# Exploring nanobody swaps against a RelE/ParE family toxin

The target is a type II toxin-antitoxin system RelE/ParE family toxin from Pseudomonadota.

Target sequence: MSVFKTKLFHDWQKKEDIPDKSLCSAIDEMSRGLIDANLGGGLVKKRIARPGAGKSSGFRTLLATNKNDKWFFVYGFAKNDRDNIENQEIQALKKLAAVLLGMDVIAINKLLADKELKEICKYEK

Starting nanobody, numbered sequentially: QVQLVESGGGLVQAGGSLRLSCAASGNKSSLQVRGWYRQTPGSQRELVATIVQFASVDAGNTNYVDSVKGRFTISGDNAKNTVYLQMSSLKPEDTAVYYCNLFDFESGTMRFAHYWGQGTQVTVSS

Backbone model:
């Protein structure tokens, strides 16, 4: 199982001070079927709690996934910053999801080398 | 503001080829979704091809509608802030106004900017 985040998501995550541990916990929940919404086109929504607060006051993340071995964090927002993501934004993210999920290992490795993607939730030796 | 300018349309015989260009002015973000759509009178715009562009690569990963796979190729040139649609084996049913679009992801705000070009006519005679 491979978990990635786009550079755009990483920059937002860093600004919001979200640890990778929180993202990896969310992946574990989603691998057991605990997603907050299926938006179609491989795009899913997952809430992430702030440390010391409930999920209702935390973050919303969107992922591209085949719900199996590939997971890409592509978008996020805090509920305090906006209530909803707009339909045209969802359609753009679905196009991104289709491309990311269609990549072979060579394409993924190139984006990793170029730092356009970052792999997370890897098991340490 | 980003401005999109399409070019390369025209009249071509069936079986022929055209290359469409879409130049974007303005600042370039780290991640863009660009595409080509087409429209015939009385119909909604139909997606033709998309390309996801990352700032560090000249070409991103592509996707196509089934009716153009194997005949059309979308590509990018980051240095010119331009995407192309190479159209070959053209058919009369490819006749349409072709529009490019650009979805730009603004870092730090997670807001999107969405732009359309003015369109270029492609006419394929039988």
């Amino acid at each position: 199982m491979s978990v990635f985040k786009t550079k755009l998501f990483h920059d937002w995550q860093k600004k919001e001070d979200i640890p990778d541990k929180s993202l990896c916990s969310a992946i574990d929940e989603m691998s057991r079927g605990l997603i907050d919404a299926n938006l179609g086109g491989g795009l899913v929504k997952k809430r992430i709690a702030r440390p010391g607060a409930g999920k209702s006051s935390g973050f919303r993340t969107l992922l591209a996934t085949n719900k199996n071995d590939k997971w890409f964090f592509v978008y996020g927002f805090a509920k305090n910053d906006r209530d909803n993501i707009e339909n045209q934004e969802i359609q753009a993210l679905k196009k991104l999801a289709a491309v990311l999920l269609g990549m072979d290992v060579i394409a993924i490795n190139k984006l990793l080398a170029d730092k356009e993607l970052k792999e997370i939730c890897k098991y340490e030796k | 503001q980003v401005q999109l300018v399409e070019s390369g349309g025209g009249l071509v015989q069936a079986g022929g080829s055209l290359r469409l260009s879409c130049a974007a002015s303005g600042n370039k973000s780290s991640l863009q979704v660009r595409g080509w759509y087409r429209q015939t009178p009385g119909s909604q715009r139909e997606l033709v091809a998309t390309i996801v562009q990352f700032a560090s690569v000249d070409a991103g990963n592509t996707n196509y509608v089934d009716s153009v796979k194997g005949r059309f190729t979308i590509s990018g040139d980051n240095a010119k802030n331009t995407v192309y649609l190479q159209m070959s084996s053209l058919k009369p049913e490819d006749t349409a106004v072709y529009y490019c679009n650009l979805f730009d992801f603004e870092s730090g705000t997670m807001r999107f900017a969405h732009y359309w070009g003015q369109g270029t006519q492609v006419t394929v005679s039988s």

All structures and binding effects described here are computed rather than measured.

## 1. M110→V

Does M110→V in the binder's CDR3 strengthen or weaken the complex?

Prediction: It does neither, and the starting design remains the current lead. Methionine lies against target L8, W12 and Y75. The shorter valine gives up that packing but keeps the backbone hydrogen bond to Y75, adds another to target R82 and touches D81. The gains and losses may roughly cancel.

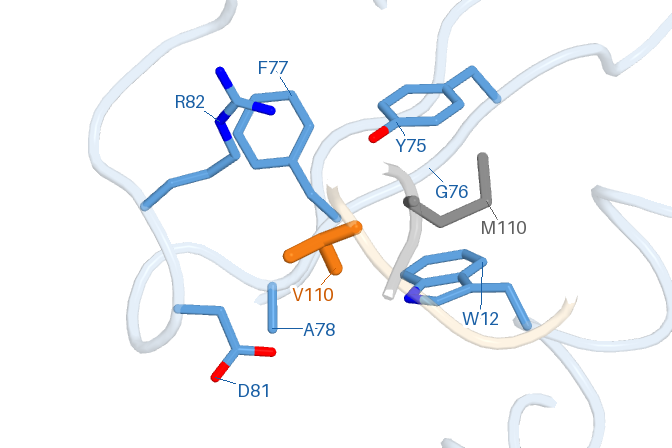
M110→V near target W12, Y75, D81 and R82, with the old side chain gray, the new one orange and target residues blue. Only one of the repeated predictions is pictured each time, with dashes for its possible hydrogen bonds; a bond that most other predictions lack is treated as absent in the text.

## 2. V52→M

Should I expect V52→M in CDR2 to boost binding?

Prediction: No, expect a decline, so the swap is dropped. Valine touches L96 and V99 on a target helix, while methionine keeps only V99. A long, flexible side chain may sit less snugly here than a compact one, and new hydrogen bonds from binder S30 and S56 do not compensate.

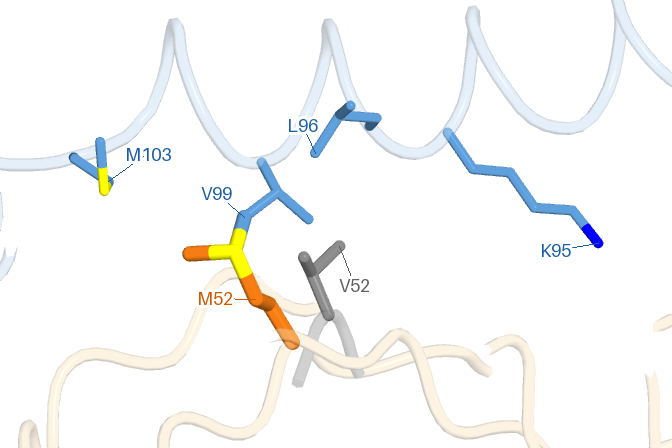
V52→M beside target K95, L96 and V99.

## 3. V33→M

Would V33→M in CDR1 be a step backward?

Prediction: No, a step forward, and this variant becomes the current lead. Valine touches only target K95, whereas methionine also reaches A92, about one helical turn away. Its extra length probably covers more of the helix face. Elsewhere, binder F54 gains target L100 and F105 gains L96, although some CDR3 contacts with L8 and W12 disappear.

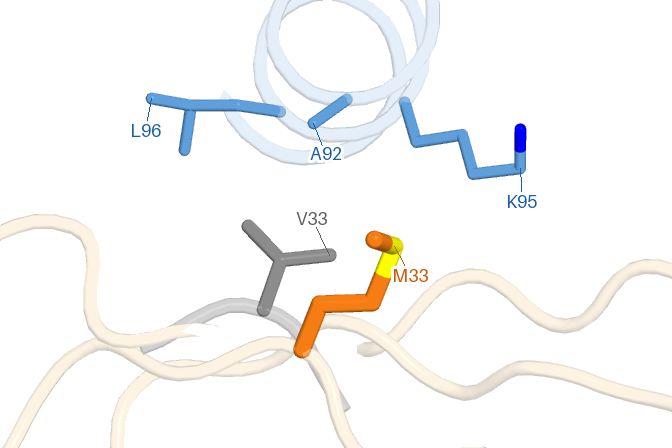
V33→M beside target A92, K95 and L96.

## 4. F54→R and F112→Y

What is the net effect of F54→R in CDR2 with F112→Y in CDR3?

Prediction: A large loss in binding, with no reliable placement of the binder. In the current lead, F54 covers a mostly hydrophobic target patch of L96, V99, L100, L111 and E116, while F112 meets L8, Y75, E89 and L93. Burying arginine's charge or tyrosine's hydroxyl could be costly, but either swap might be responsible. Neither is kept.

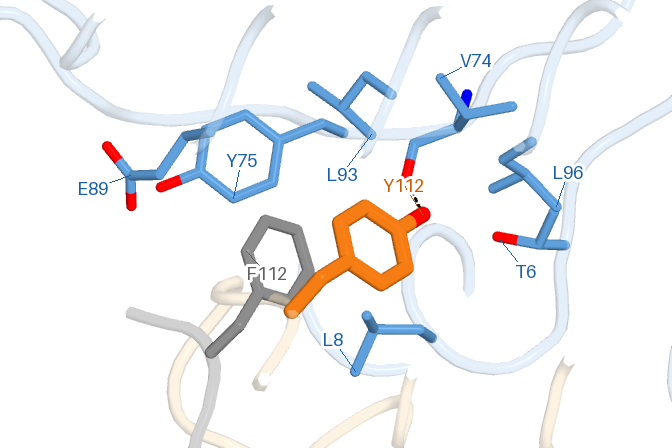
F112→Y among target L8, Y75, E89 and L93.

## 5. R111→I and F112→W

Do the CDR3 swaps R111→I and F112→W strengthen or weaken the complex?

Prediction: They weaken it, and the current lead stands. Binder R111 rests against target R82 despite their like charges and forms a salt bridge with E86. Isoleucine removes the repulsion but also the bridge, and only grazes the target. Tryptophan keeps target E89 and L93 but loses L8 and Y75, so a bigger ring does not buy more contact. Both losses may contribute.

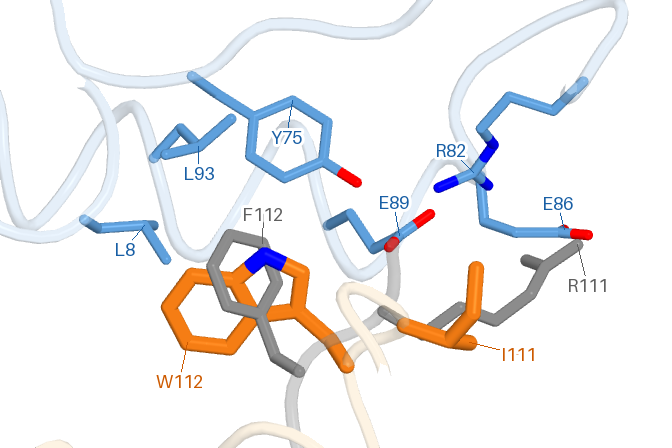
R111→I and F112→W near target Y75, R82, E86, E89 and L93.

## 6. L31→D

Should I expect L31→D in CDR1 to boost binding?

Prediction: No, expect a steep decline, and the swap is discarded. Leucine makes a hydrophobic contact with target L96. With aspartate, the binder has no dependable modelled position. A charged group is probably a poor partner for that leucine, which suggests position 31 needs a nonpolar side chain.

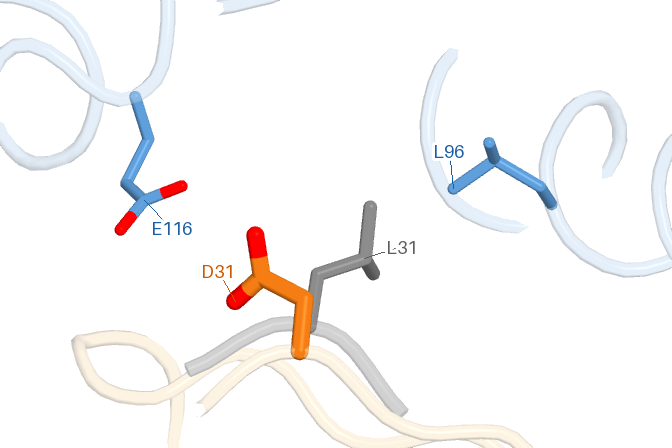
L31→D near target L96 and E116.

## 7. S56→H and T109→N

Would S56→H in CDR2 with T109→N in CDR3 be a step backward?

Prediction: Yes, binding worsens sharply, and both swaps are left behind. Serine hydrogen-bonds to target D114, while the bulkier histidine merely leans on it. Threonine only brushes target L8, and asparagine makes no lasting contact. The missing hydrogen bond is a plausible cost, though these small changes do not fully explain so large a drop.

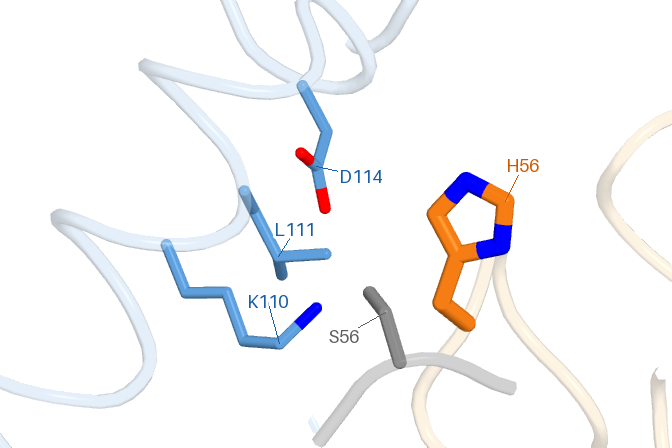
S56→H beside target K110, L111 and D114.

## 8. F105→L and M110→Q

What is the net effect of F105→L and M110→Q, both in CDR3?

Prediction: A net gain in binding, and both swaps enter the current lead. Leucine touches target L8 in place of phenylalanine's contacts with A92, L93 and L96.

In the previous lead, M110 touches target D81 and R82 and makes a backbone hydrogen bond to Y75. Glutamine keeps that bond, adds one to R82, lies against W12 and Y75, and hydrogen-bonds to the backbone of G76. Its polar tip on a methionine-length chain seems suited to this target strand. The gain belongs to the pair, and comes even though binder R111 loses its salt bridge.

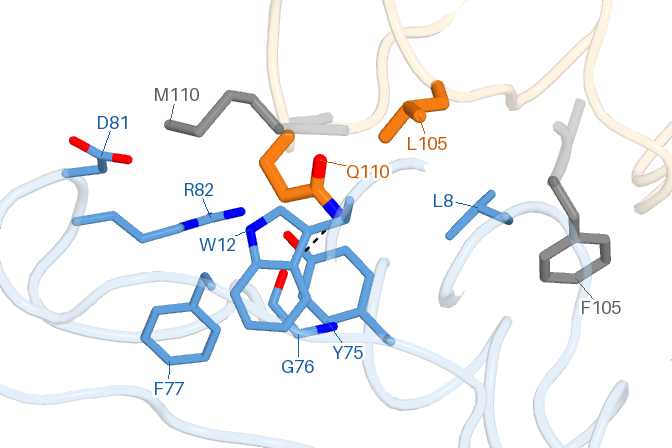
F105→L and M110→Q near target L8, W12, Y75, G76 and R82.

## 9. S56→D and F103→Q

Do S56→D in CDR2 and F103→Q in CDR3 strengthen or weaken the complex?

Prediction: They weaken it greatly, so neither is carried forward. Serine now makes only light contact with the target, and aspartate puts a negative charge close to target D114. Phenylalanine spreads across target Q88, E89 and A92, whereas glutamine just skims Q88. Repulsion and lost helix coverage are both plausible causes.

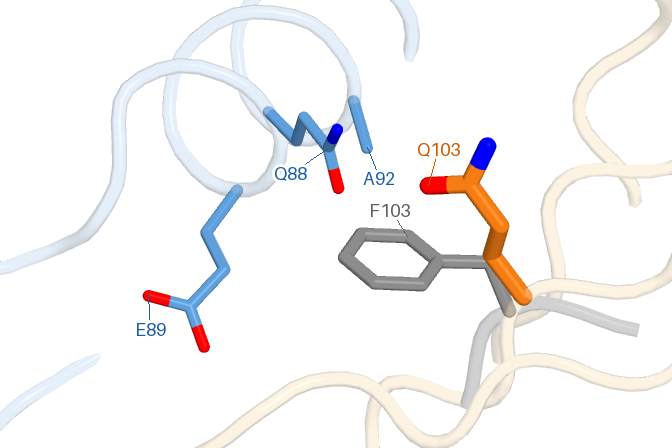
F103→Q beside target Q88, E89 and A92.

## 10. R111→S

Should I expect R111→S in CDR3 to boost binding?

Prediction: No, expect a large decline, and arginine stays. Serine removes the like-charge pairing with target R82, but also most of the contact. Next door, binder Q110 loses its packing with target W12 and Y75 and its hydrogen bond to G76. Arginine may help hold this loop in place, so an awkward-looking charge is not always worth removing.

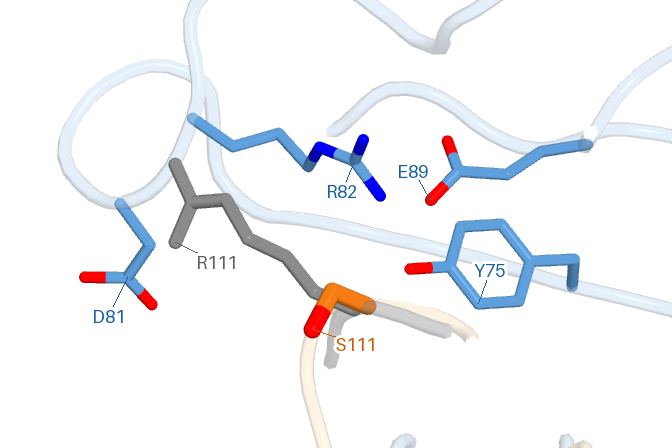
R111→S near target Y75, R82 and E89.

## 11. V52→A and F103→S

Would V52→A in CDR2 with F103→S in CDR3 be a step backward?

Prediction: Yes, binding worsens considerably, and the current lead is unchanged. Alanine retains valine's contact with target K95. Serine, however, holds none of phenylalanine's contacts with target Q88, E89 and A92, and binder F112 slips off Y75. This echoes variant 9 and suggests that the ring at 103 matters, though neither variant changes it alone.

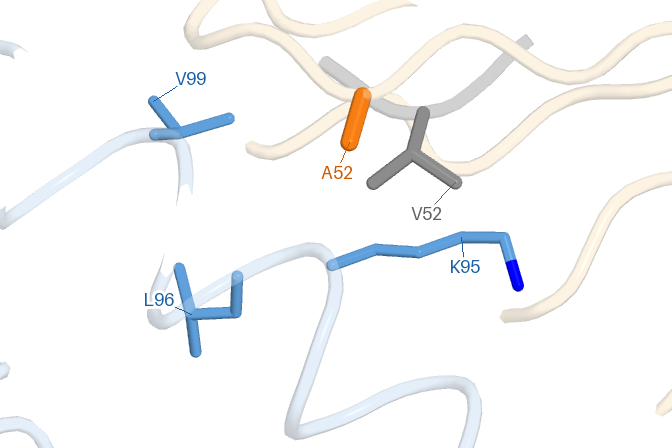
V52→A beside target K95, L96 and V99.

## 12. F54→R and R111→E

What is the net effect of F54→R in CDR2 with R111→E in CDR3?

Prediction: A heavy loss in binding, with no trustworthy arrangement of the complex, so both swaps are dropped. F54 touches target T6, L96, L100 and L111, a largely nonpolar site that probably disfavors arginine. Glutamate at 111 could in principle attract target R82, but any such benefit fails to rescue the pair. Both variants containing R54 lose a defined placement, although each carries a second swap.

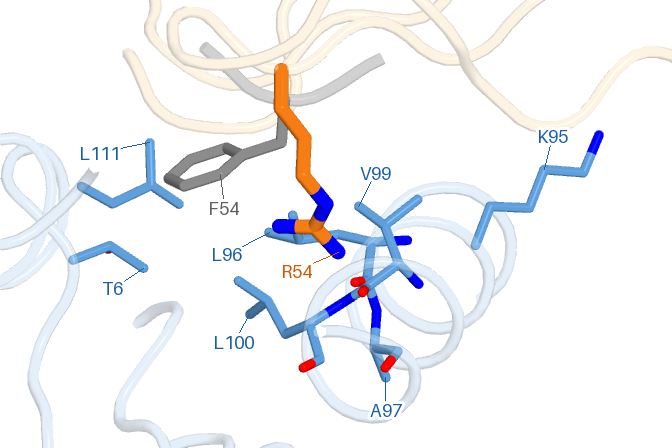
F54→R, laid onto the earlier design's pose, near target T6, L96, L100 and L111.

## 13. F112→L and H114→V

Do F112→L and H114→V in CDR3 strengthen or weaken the complex?

Prediction: They weaken it markedly and are not kept. Leucine still touches target Y75 and E89 and adds L93, while its backbone hydrogen bond moves from E89 to Y75. Valine cannot reproduce histidine's hydrogen bond to target Q88 and has no persistent contact. Binder Q110 also loses its packing with Y75 and its bond to G76, so lost polar anchors may outweigh the added packing.

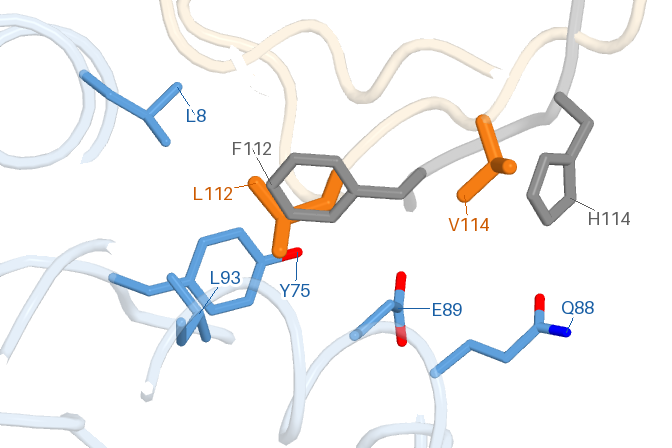
F112→L and H114→V near target Y75, Q88, E89 and L93.

## 14. F54→L and F112→V

Should I expect F54→L in CDR2 with F112→V in CDR3 to boost binding?

Prediction: No, expect a severe decline, and both phenylalanines stay. Leucine keeps only target L111, giving up T6, L96 and L100. Valine holds target E89 but loses Y75. The binder shifts, and its Q110 comes away from W12 and Y75. Both replacements are hydrophobic, so size and ring shape probably matter at one or both sites.

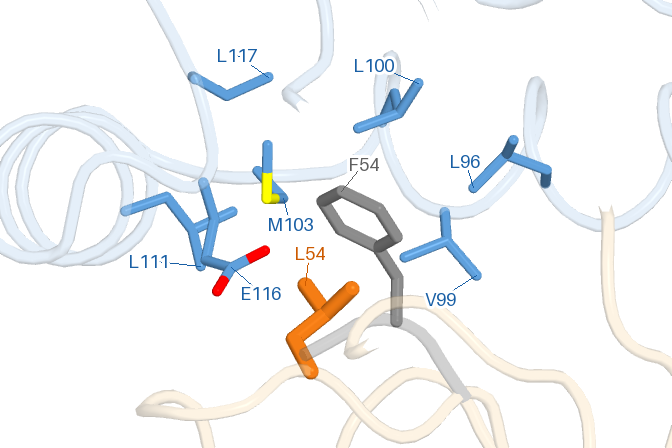
F54→L near target L96, V99, L100 and L111.

## 15. S30→D and L31→I

Would S30→D and L31→I in CDR1 be a step backward?

Prediction: No, a step forward, and the pair joins the current lead. Isoleucine keeps leucine's contact with target L96 and adds T6, consistent with a nonpolar preference at 31. Aspartate trades serine's hydrogen bond to target E116 for a contact between like charges, which does not explain a gain. In CDR2, binder F54 picks up target V99, S56 touches D114, and A55 forms a backbone hydrogen bond to E116. These additions may offset the repulsion, but neither swap can be credited alone.

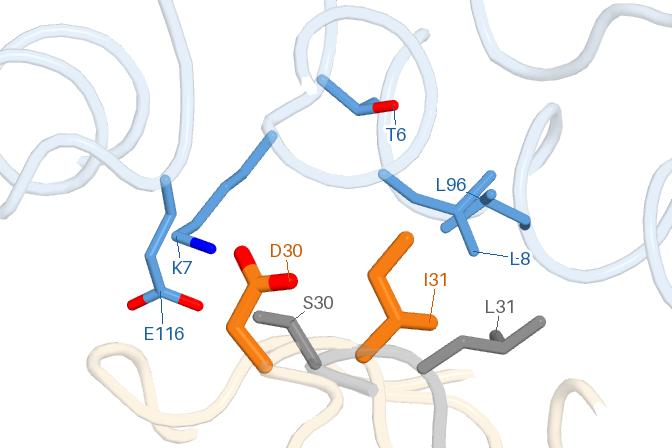
S30→D and L31→I near target T6, L96 and E116.

## The resulting design

Variant 15 is the best overall, carrying S30→D, L31→I, V33→M, F105→L and M110→Q. It is predicted to bind far better than the starting nanobody, with a confidently modelled interface.

Final sequence: QVQLVESGGGLVQAGGSLRLSCAASGNKSDIQMRGWYRQTPGSQRELVATIVQFASVDAGNTNYVDSVKGRFTISGDNAKNTVYLQMSSLKPEDTAVYYCNLFDLESGTQRFAHYWGQGTQVTVSS

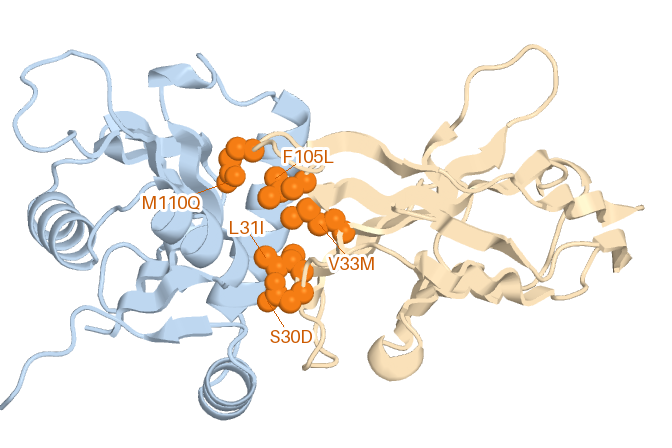
The final complex, with the target pale blue, the binder pale orange and side chains that differ from the start as orange spheres.

## What does this target want from a binder?

The predictions favor nonpolar coverage of the target surface around A92, L96, V99, L100 and L111. On the binder, that means a branched hydrophobic residue at 31, methionine's reach at 33, compact valine at 52 and phenylalanine at 54. Beside this patch, a small serine at 56 supplies hydrogen bonds to target D114 and E116.

In CDR3, they favor phenylalanines at 103 and 112, facing the target's Q88–A92 stretch and Y75. Glutamine at 110 bonds to the target backbone, paired with leucine at 105 against target L8. R111 is best retained despite the nearby target R82, as is H114 with its bond to target Q88.

The predictions argue against aspartate at 31, methionine at 52 and serine at 111. With less certainty, because the swaps come in pairs, they also disfavor arginine at 54, bulk or negative charge at 56, and replacing the phenylalanines at 54, 103 or 112.